# Antibody Fv design against a nuclear transport factor 2 family protein

Target, a nuclear transport factor 2 family protein from Actinomycetes: MDAVQVVTALETRMQARDWDAVAALVHPEAVIEWPRTGETFLGPAYVAMNRDYPEGWSITVRDVVGAGDRAATDLEVTQEGVDGVYVAAGFWTVRDGQVVAAREYWSGPDLDEAPEWRAPYTSEGERL

Starting Fv, numbered sequentially along each chain: VH: QVQLVQSGAEVKKPGASVKVSCKASGYTFKNYELHWVRQAPGQGLEWMGRIRLRNGNTKYAPRLQDRVTMTRDTSTSTVYMELSSLRSEDTAVYYCARGLNKPNNYWGQGTTVTVSS VL: DVVMTQSPLSLPVTLGQPASISCKSSQSLLRMFSPTSLNWFQQRPGQSPRRLIYWADNPDSGVPDRFSGSGSGTDFTLKISRVEAEDVGVYYCMQGRQAPYTFGQGTRLEIK

The two are predicted to dock like this:
């Protein structure tokens, strides 16, 4: 699968809560960065963090563009009972059918500070 | 087992500073925030601020931010809270706490700070 | 600042009977990418506070199953299904949605 196919499948599987199928697309040594909060996740922790998030959220993939091993995503996320527009621009690197690197730039109100509950999922090399 | 052990009671005069320590054991220190909460005699709980142990970043209650400083020493798993320009209204029991906003919460035993003229 | 308002402030209860404490926030505690940060604490006489409930309805580790939390948005409830003598103390709700984190005034539970 090329990067567009891998990342599209990743978001579809995540929306479906198929966590084994999500994990299959994420390399164990993958590095996912959230620059707005300065958080960095290793692949297994990124999957676990999303799995452990309390329910009520939905992902809409608005666009995915890319070529070869690189893709960019335009995501929208909603949460039951939460007002506001929450979107992310993501930049993905794929190798051998798995995500090996990503940066997700989140936009929306009240997102500048990482909540305490996510701290166990972050790696030590946090800020770029 | 998780423990938060605080330094002993302090008696101070107005205008002085106090530095209270909180030594953590029994868990991975860097994966948590430590919070400071105080309680004046006969009164409720007041959040003072927190420090993220991974990077030392702090957030303080606005009422106190001009007078409070929190630091950590990862080599000794210890957090410090310093409150300057003490007033009689700062007389309270000062608690350190882990996990106010996540699973598994622990509190130190409290440190009594008395500010009297 | 988010104001947390508890009721009642004084709660005399007969041993073995249920008890219920209300906590209301001045604004919604719902937040994107975060659990609802409403927490309940117990402070027994002469002791440090102890958390009972985190994220509105999750018992903390080691908390007896007679304690339960419920609610969402702005309205939250702590229930004790059968009050025991050891439950005497002051109960606080706290919001951790945004700094400064704020506590309710406290509810003093006493055995009548």
């Amino acid at each position: 699968m090329d990067a567009v196919q891998v990342v599209t499948a990743l978001e579809t599987r995540m929306q479906a809560r198929d966590w084994d199928a999500v994990a299959a697309l994420v390399h164990p040594e993958a590095v996912i960065e959230w620059p707005r909060t300065g958080e960095t996740f290793l692949g297994p922790a990124y999957v676990a963090m999303n799995r452990d998030y309390p329910e009520g959220w939905s992902i809409t993939v608005r666009d995915v563009v890319g070529a070869g091993d690189r893709a960019a995503t335009d995501l929208e996320v909603t949460q039951e009972g939460v007002d506001g527009v929450y979107v992310a621009a993501g930049f993905w690197t794929v190798r051998d059918g798995q995500v090996v690197a990503a940066r997700e730039y989140w936009s929306g109100p009240d997102l500048d500070e990482a909540p305490e509950w996510r701290a166990p999922y972050t790696s030590e090399g946090e800020r770029l | 087992q998780v423990q938060l052990v605080q330094s002993g009671a302090e008696v101070k005069k107005p205008g002085a500073s106090v530095k209270v320590s909180c030594k953590a054991s029994g868990y991975t220190f860097k994966n948590y925030e430590l919070h400071w909460v105080r309680q004046a005699p006969g009164q409720g709980l007041e959040w003072m601020g927190r420090i993220r142990l991974r990077n030392g970043n702090t957030k303080y209650a606005p009422r106190l931010q001009d007078r409070v400083t929190m630091t950590r020493d990862t080599s000794t798993s210890t957090v410090y809270m310093e409150l300057s320009s003490l007033r009689s209204e700062d007389t309270a029991v000062y608690y350190c706490a882990r996990g106010l906003n996540k699973p598994n919460n622990y509190w130190g035993q409290g440190t009594t700070v008395t500010v009297s003229s | 600042d988010v104001v947390m308002t508890q009721s009642p402030l004084s709660l005399p209860v007969t041993l073995g009977q249920p008890a219920s404490i209300s906590c209301k926030s001045s604004q919604s505690l719902l937040r994107m990418f975060s659990p609802t940060s409403l927490n309940w604490f117990q402070q027994r006489p002469g002791q440090s506070p102890r958390r009972l409930i985190y994220w509105a309805d999750n018992p903390d580790s080691g908390v007896p199953d007679r304690f339960s939390g419920s609610g969402s948005g702005t309205d939250f409830t702590l229930k004790i299904s059968r009050v025991e003598a050891e439950d005497v103390g002051v109960y606080y709700c706290m919001q951790g949605r945004q700094a400064p984190y704020t506590f309710g005034q406290g509810t003093r539970l006493e055995i009548k």

All structures and outcomes here were computed predictions of the interface, and none was measured in an experiment.

## 1. Light Phe33→Leu and Pro35→Asn

Light Phe33→Leu with light Pro35→Asn scored far below the starting design, which remained the baseline. In CDR-L1, Phe33 had nestled among target Tyr53, Val77, Trp106 and Leu111, while Pro35 lay against target Pro54 and Trp117. The candidate could not be placed reliably, and neither replacement could be blamed alone.

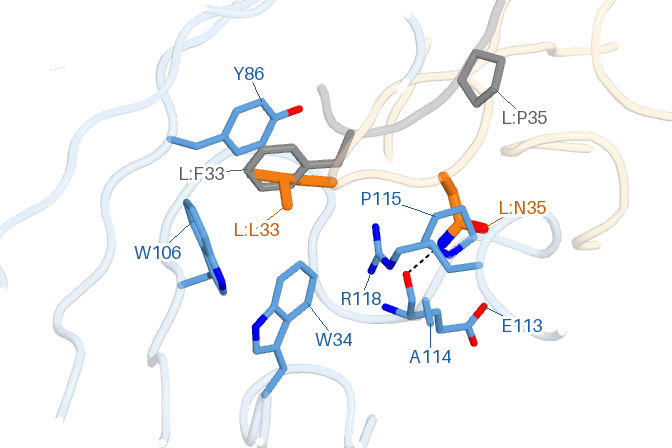
Light Phe33→Leu and Pro35→Asn near target Tyr86, Trp106 and Pro115, with old side chains gray, new ones orange and target residues blue. Dashes in these pictures mark polar contacts in a single prediction; the text counts only contacts that most of the models share.

## 2. Light Phe33→Met

Light Phe33→Met was strongly disfavored by the calculation. No dependable binding geometry emerged. Methionine is hydrophobic but flexible, so the result suggested that this partly aromatic patch of the target preferred a flat, rigid ring.

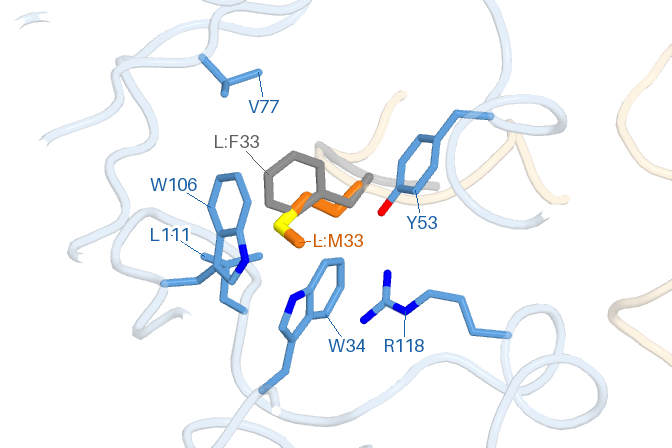
Light Phe33→Met among target Tyr53, Val77, Trp106 and Leu111.

## 3. Heavy Arg50→Leu

Heavy Arg50→Leu was predicted to destabilize the complex greatly. The CDR-H2 arginine had formed a salt bridge with target Glu113, which leucine cannot do. Losing that charge pair was a plausible cause, although the candidate's placement was uncertain.

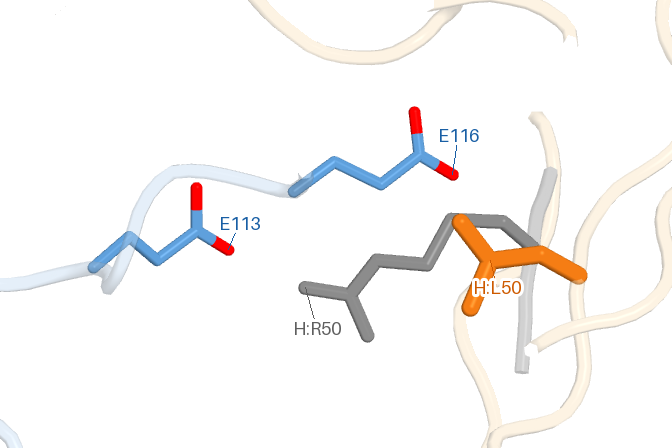
Heavy Arg50→Leu near target Glu113 and Glu116.

## 4. Light Leu30→His

The predicted effect of light Leu30→His was strongly negative. This CDR-L1 leucine had rested against Gly81 in a target loop. A polar ring may have suited that close approach poorly, but the modelled complex was too uncertain to tell.

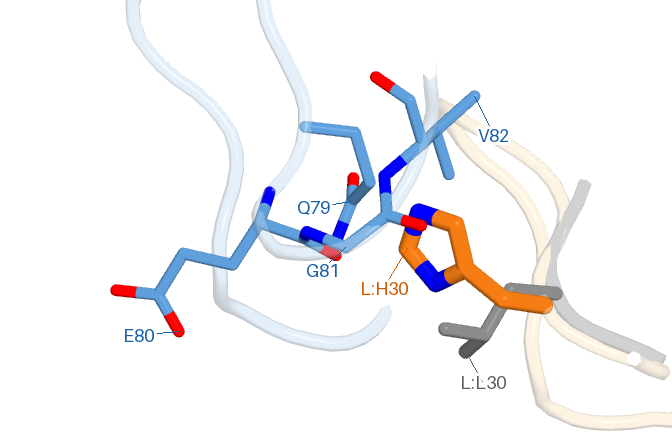
Light Leu30→His, overlaid on the earlier design's pose, near target Gln79, Glu80, Gly81 and Val82.

## 5. Light Arg31→Leu and Ser34→Trp

Together, light Arg31→Leu and Ser34→Trp were expected to hurt badly. Arg31 had hydrogen-bonded to the backbone of target Asp110, and the Ser34 backbone to target Tyr53. Lost polarity or added bulk could have disturbed CDR-L1, but the paired candidate gave no trustworthy arrangement to inspect.

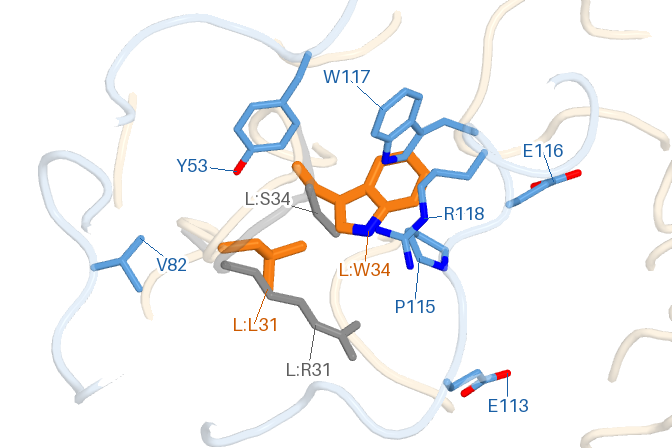
Light Arg31→Leu and Ser34→Trp, overlaid on the earlier design's pose, near target Tyr53, Val82 and Trp117.

## 6. Heavy Asn101→His

Heavy Asn101→His scored far below the baseline. In CDR-H3, Asn101 had leaned against target Glu116 and offered it a backbone hydrogen bond. The larger histidine may have displaced that backbone, though its own contacts could not be established.

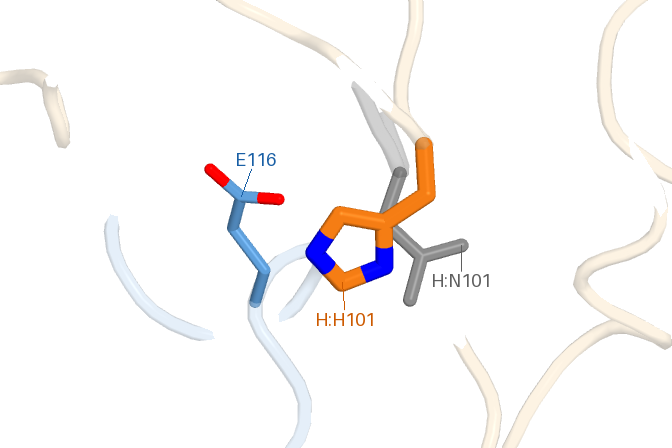
Heavy Asn101→His beside target Glu116.

## 7. Heavy Lys30→Thr

Heavy Lys30→Thr scored about level with the baseline and was not kept. The CDR-H1 salt bridge to target Glu124 disappeared, threonine found no consistent partner, and heavy Asn101 lost its packing against target Glu116. This charge pair therefore appeared dispensable.

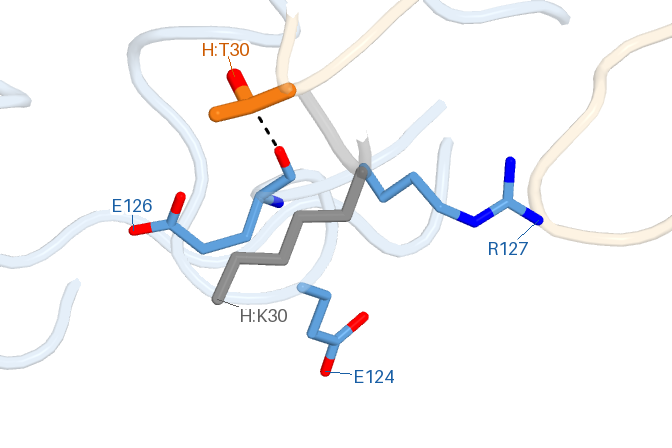
Heavy Lys30→Thr near target Glu124, Glu126 and Arg127.

## 8. Light Arg31→Lys

Light Arg31→Lys scored above the baseline and was carried forward. Lysine preserved the positive charge but gave up the bond to the target Asp110 backbone, only grazing target Gln79, Val82 and Asp110.

Elsewhere, heavy Glu33 gained a backbone hydrogen bond to target Glu116, and heavy Arg52 settled against target Glu113, while heavy His35 and Asn101 lost their bonds to Glu116. These mixed changes did not clearly explain the gain.

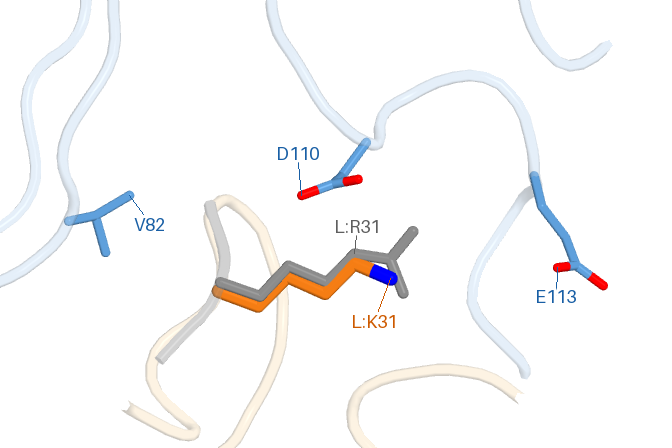
Light Arg31→Lys near target Val82, Asp110 and Glu113.

## 9. Light Phe33→Leu

Made alone on the light Lys31 baseline, light Phe33→Leu was heavily disfavored. Leucine still touched target Trp106, reached Val77 and Tyr86, and bonded to Gln79 through its backbone. However, it lost packing with target Tyr53 and Leu111 and backbone bonds to Tyr53 and Trp117. The smaller side chain apparently seated the loop differently.

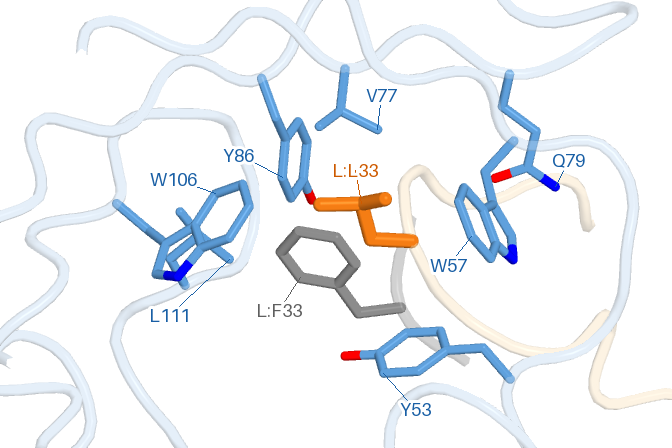
Light Phe33→Leu among target Tyr53, Val77, Gln79, Tyr86 and Trp106.

## 10. Heavy Lys102→Gln

Heavy Lys102→Gln had a large negative predicted effect. The CDR-H3 lysine had lain along target Glu116, whereas glutamine made no lasting contact. Heavy Glu33 also let go of Glu116, although heavy Leu100 and Asn101 gained contacts with it. Lysine's length and positive charge probably suited this acidic site.

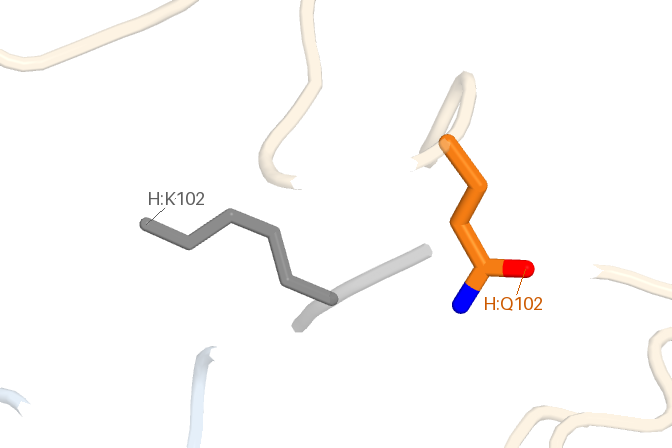
Heavy Lys102→Gln, with the old binder overlaid on the new pose and no target residue close enough to draw.

## 11. Light Phe33→Met

Light Phe33→Met, now alongside light Lys31, scored far below the baseline. Phenylalanine had fitted against target Tyr53, Trp106 and Leu111, but with methionine the binding geometry was again unresolved, supporting a preference for the ring.

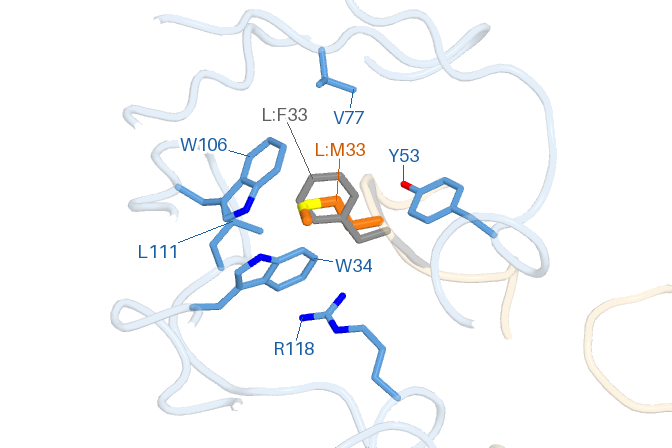
Light Phe33→Met near target Tyr53, Val77, Trp106 and Leu111.

## 12. Heavy Glu33→Trp and light Ser34→Asn

Heavy Glu33→Trp with light Ser34→Asn was predicted to stabilize the complex greatly, and both joined light Lys31 in the baseline. In CDR-H1, Glu33 had held a negative charge close to target Glu116. Tryptophan removed that likely repulsion and laid a broad ring against target Pro115 and Glu116. Heavy His35 regained its hydrogen bond to Glu116, and heavy Tyr32 met target Pro120.

Light Ser34 had only skimmed the target, whereas Asn34 made backbone hydrogen bonds to target Tyr53 and Gln79. Packing was lost between heavy Arg52 and target Glu113, and between light Phe33 and target Tyr53. Either replacement could have contributed, and neither was tested alone.

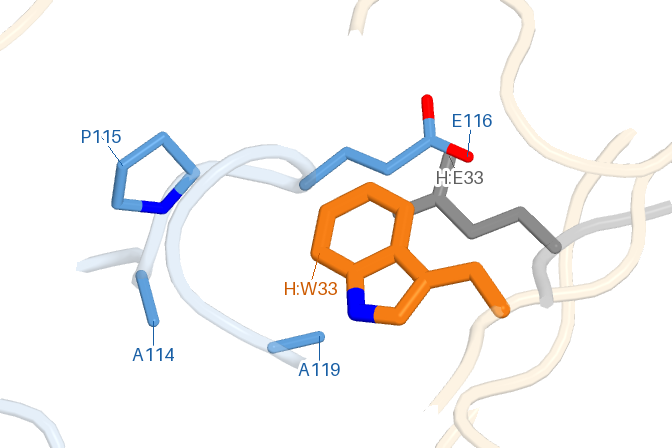
Heavy Glu33→Trp beside target Ala114, Pro115, Glu116 and Ala119.

## 13. Light Phe33→Leu

On the updated baseline, light Phe33→Leu was expected to hurt severely. Backbone bonds to target Tyr53 and Gln79 survived, but the one to Trp117 did not. The side chain left target Trp106 and Leu111 for Trp57, Val77, Gln79 and Tyr86, which seemed a poor substitute for the original seat.

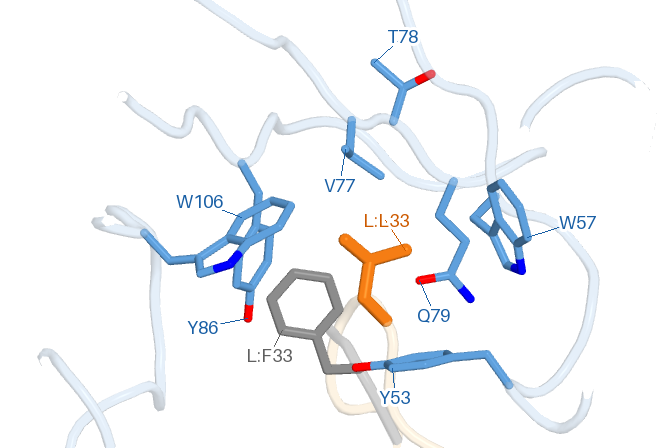
Light Phe33→Leu among target Trp57, Val77, Gln79, Tyr86 and Trp106.

## 14. Heavy Leu100→Val and light Phe33→Lys

The calculation strongly disfavored heavy Leu100→Val combined with light Phe33→Lys. In CDR-H3, valine lost leucine's backbone bond to target Glu116. Lysine lay among target Trp34, Tyr53 and Trp106 but lost Leu111 and the backbone bonds to Tyr53 and Trp117. Burying a charge there may have been costly, though the two effects could not be separated.

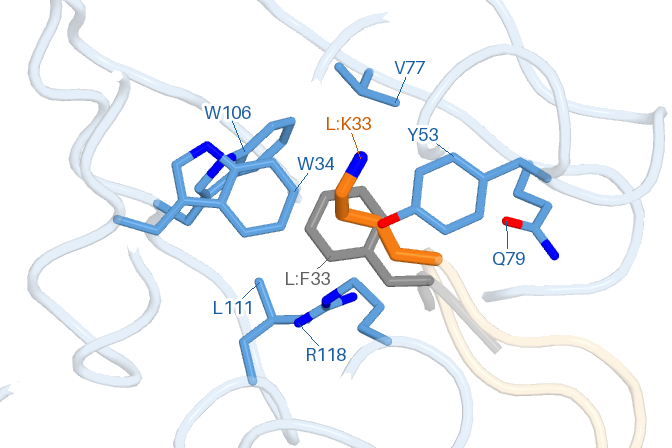
Light Phe33→Lys among target Trp34, Tyr53, Gln79 and Trp106.

## 15. Heavy Lys102→Gln

With heavy Trp33 present, heavy Lys102→Gln scored far below the baseline. Lysine had spanned target Glu116, Trp117 and Pro120, and glutamine held none of them. The binder shifted, and heavy Tyr32 and Trp33 lost their packing too, suggesting that Lys102 helped position the heavy chain.

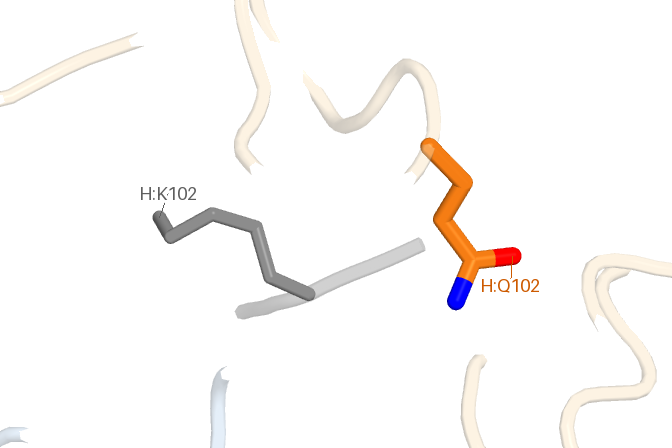
Heavy Lys102→Gln, with the old binder superimposed on the new pose and no target residue within drawing range.

## 16. Heavy Arg52→Gln and light Phe33→Leu

Heavy Arg52→Gln plus light Phe33→Leu was predicted to destabilize the complex sharply. In CDR-H2, glutamine lost arginine's hydrogen bond to the target Ala114 backbone and merely brushed Glu113. Leucine again abandoned target Trp106 and Leu111. Because that replacement had been strongly disfavored alone, the effect of Gln52 remained unknown.

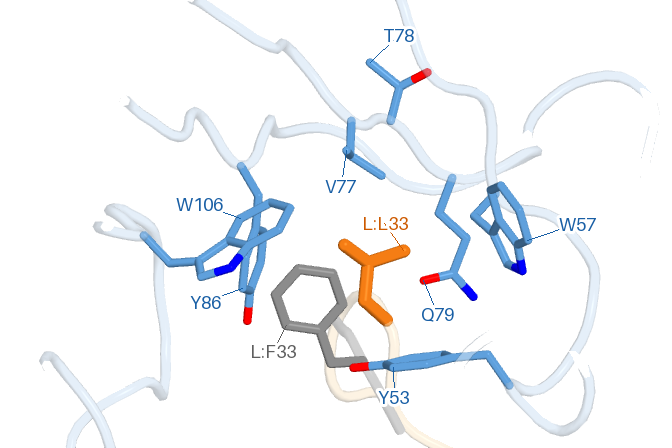
Light Phe33→Leu near target Tyr53, Trp57, Val77 and Tyr86.

## 17. Heavy Tyr32→Phe

The predicted effect of heavy Tyr32→Phe was roughly neutral, and tyrosine was retained. Either ring in CDR-H1 rested on target Pro120, so the hydroxyl seemed to add little.

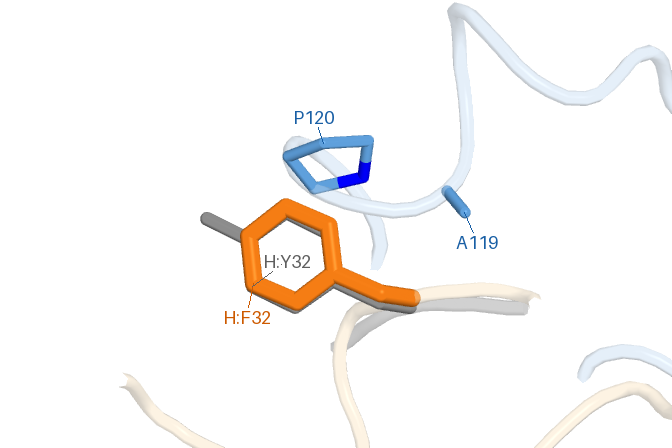
Heavy Tyr32→Phe beside target Ala119 and Pro120.

## Final design and target preferences

Candidate 12 was the best overall and scored far above the start, carrying light Arg31→Lys, light Ser34→Asn and heavy Glu33→Trp.

Final sequence: VH: QVQLVQSGAEVKKPGASVKVSCKASGYTFKNYWLHWVRQAPGQGLEWMGRIRLRNGNTKYAPRLQDRVTMTRDTSTSTVYMELSSLRSEDTAVYYCARGLNKPNNYWGQGTTVTVSS VL: DVVMTQSPLSLPVTLGQPASISCKSSQSLLKMFNPTSLNWFQQRPGQSPRRLIYWADNPDSGVPDRFSGSGSGTDFTLKISRVEAEDVGVYYCMQGRQAPYTFGQGTRLEIK

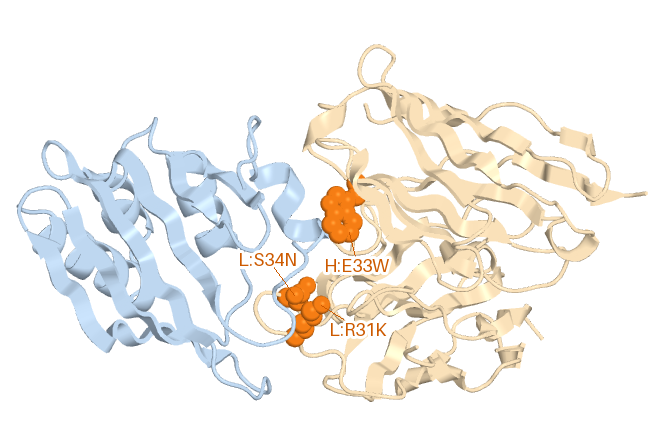
The final complex, with the target pale blue, the binder pale orange, and heavy Trp33, light Lys31 and light Asn34 as orange spheres.

In CDR-L1, the predictions favored phenylalanine at light 33, seated against target Trp106 and Leu111. Every substitute that could be placed lost the Leu111 contact and the backbone bond to target Trp117; other aromatics were not tried. Leucine was preferred to histidine at light 30, and lysine to arginine at light 31. Light Met32 and Pro35 supplied further nonpolar contact, although neither was varied alone.

Along the target stretch from Glu113 to Pro120, the predictions favored long, positive side chains at heavy 50 and 102, and asparagine over histidine at heavy 101. They also favored tryptophan over glutamate at heavy 33 when paired with light Asn34. The charge at heavy 30 and the hydroxyl at heavy 32 appeared optional. The calculations argued against removing the light Phe33 ring, neutralizing heavy Arg50 or Lys102 and, more tentatively, placing an acid beside target Glu116.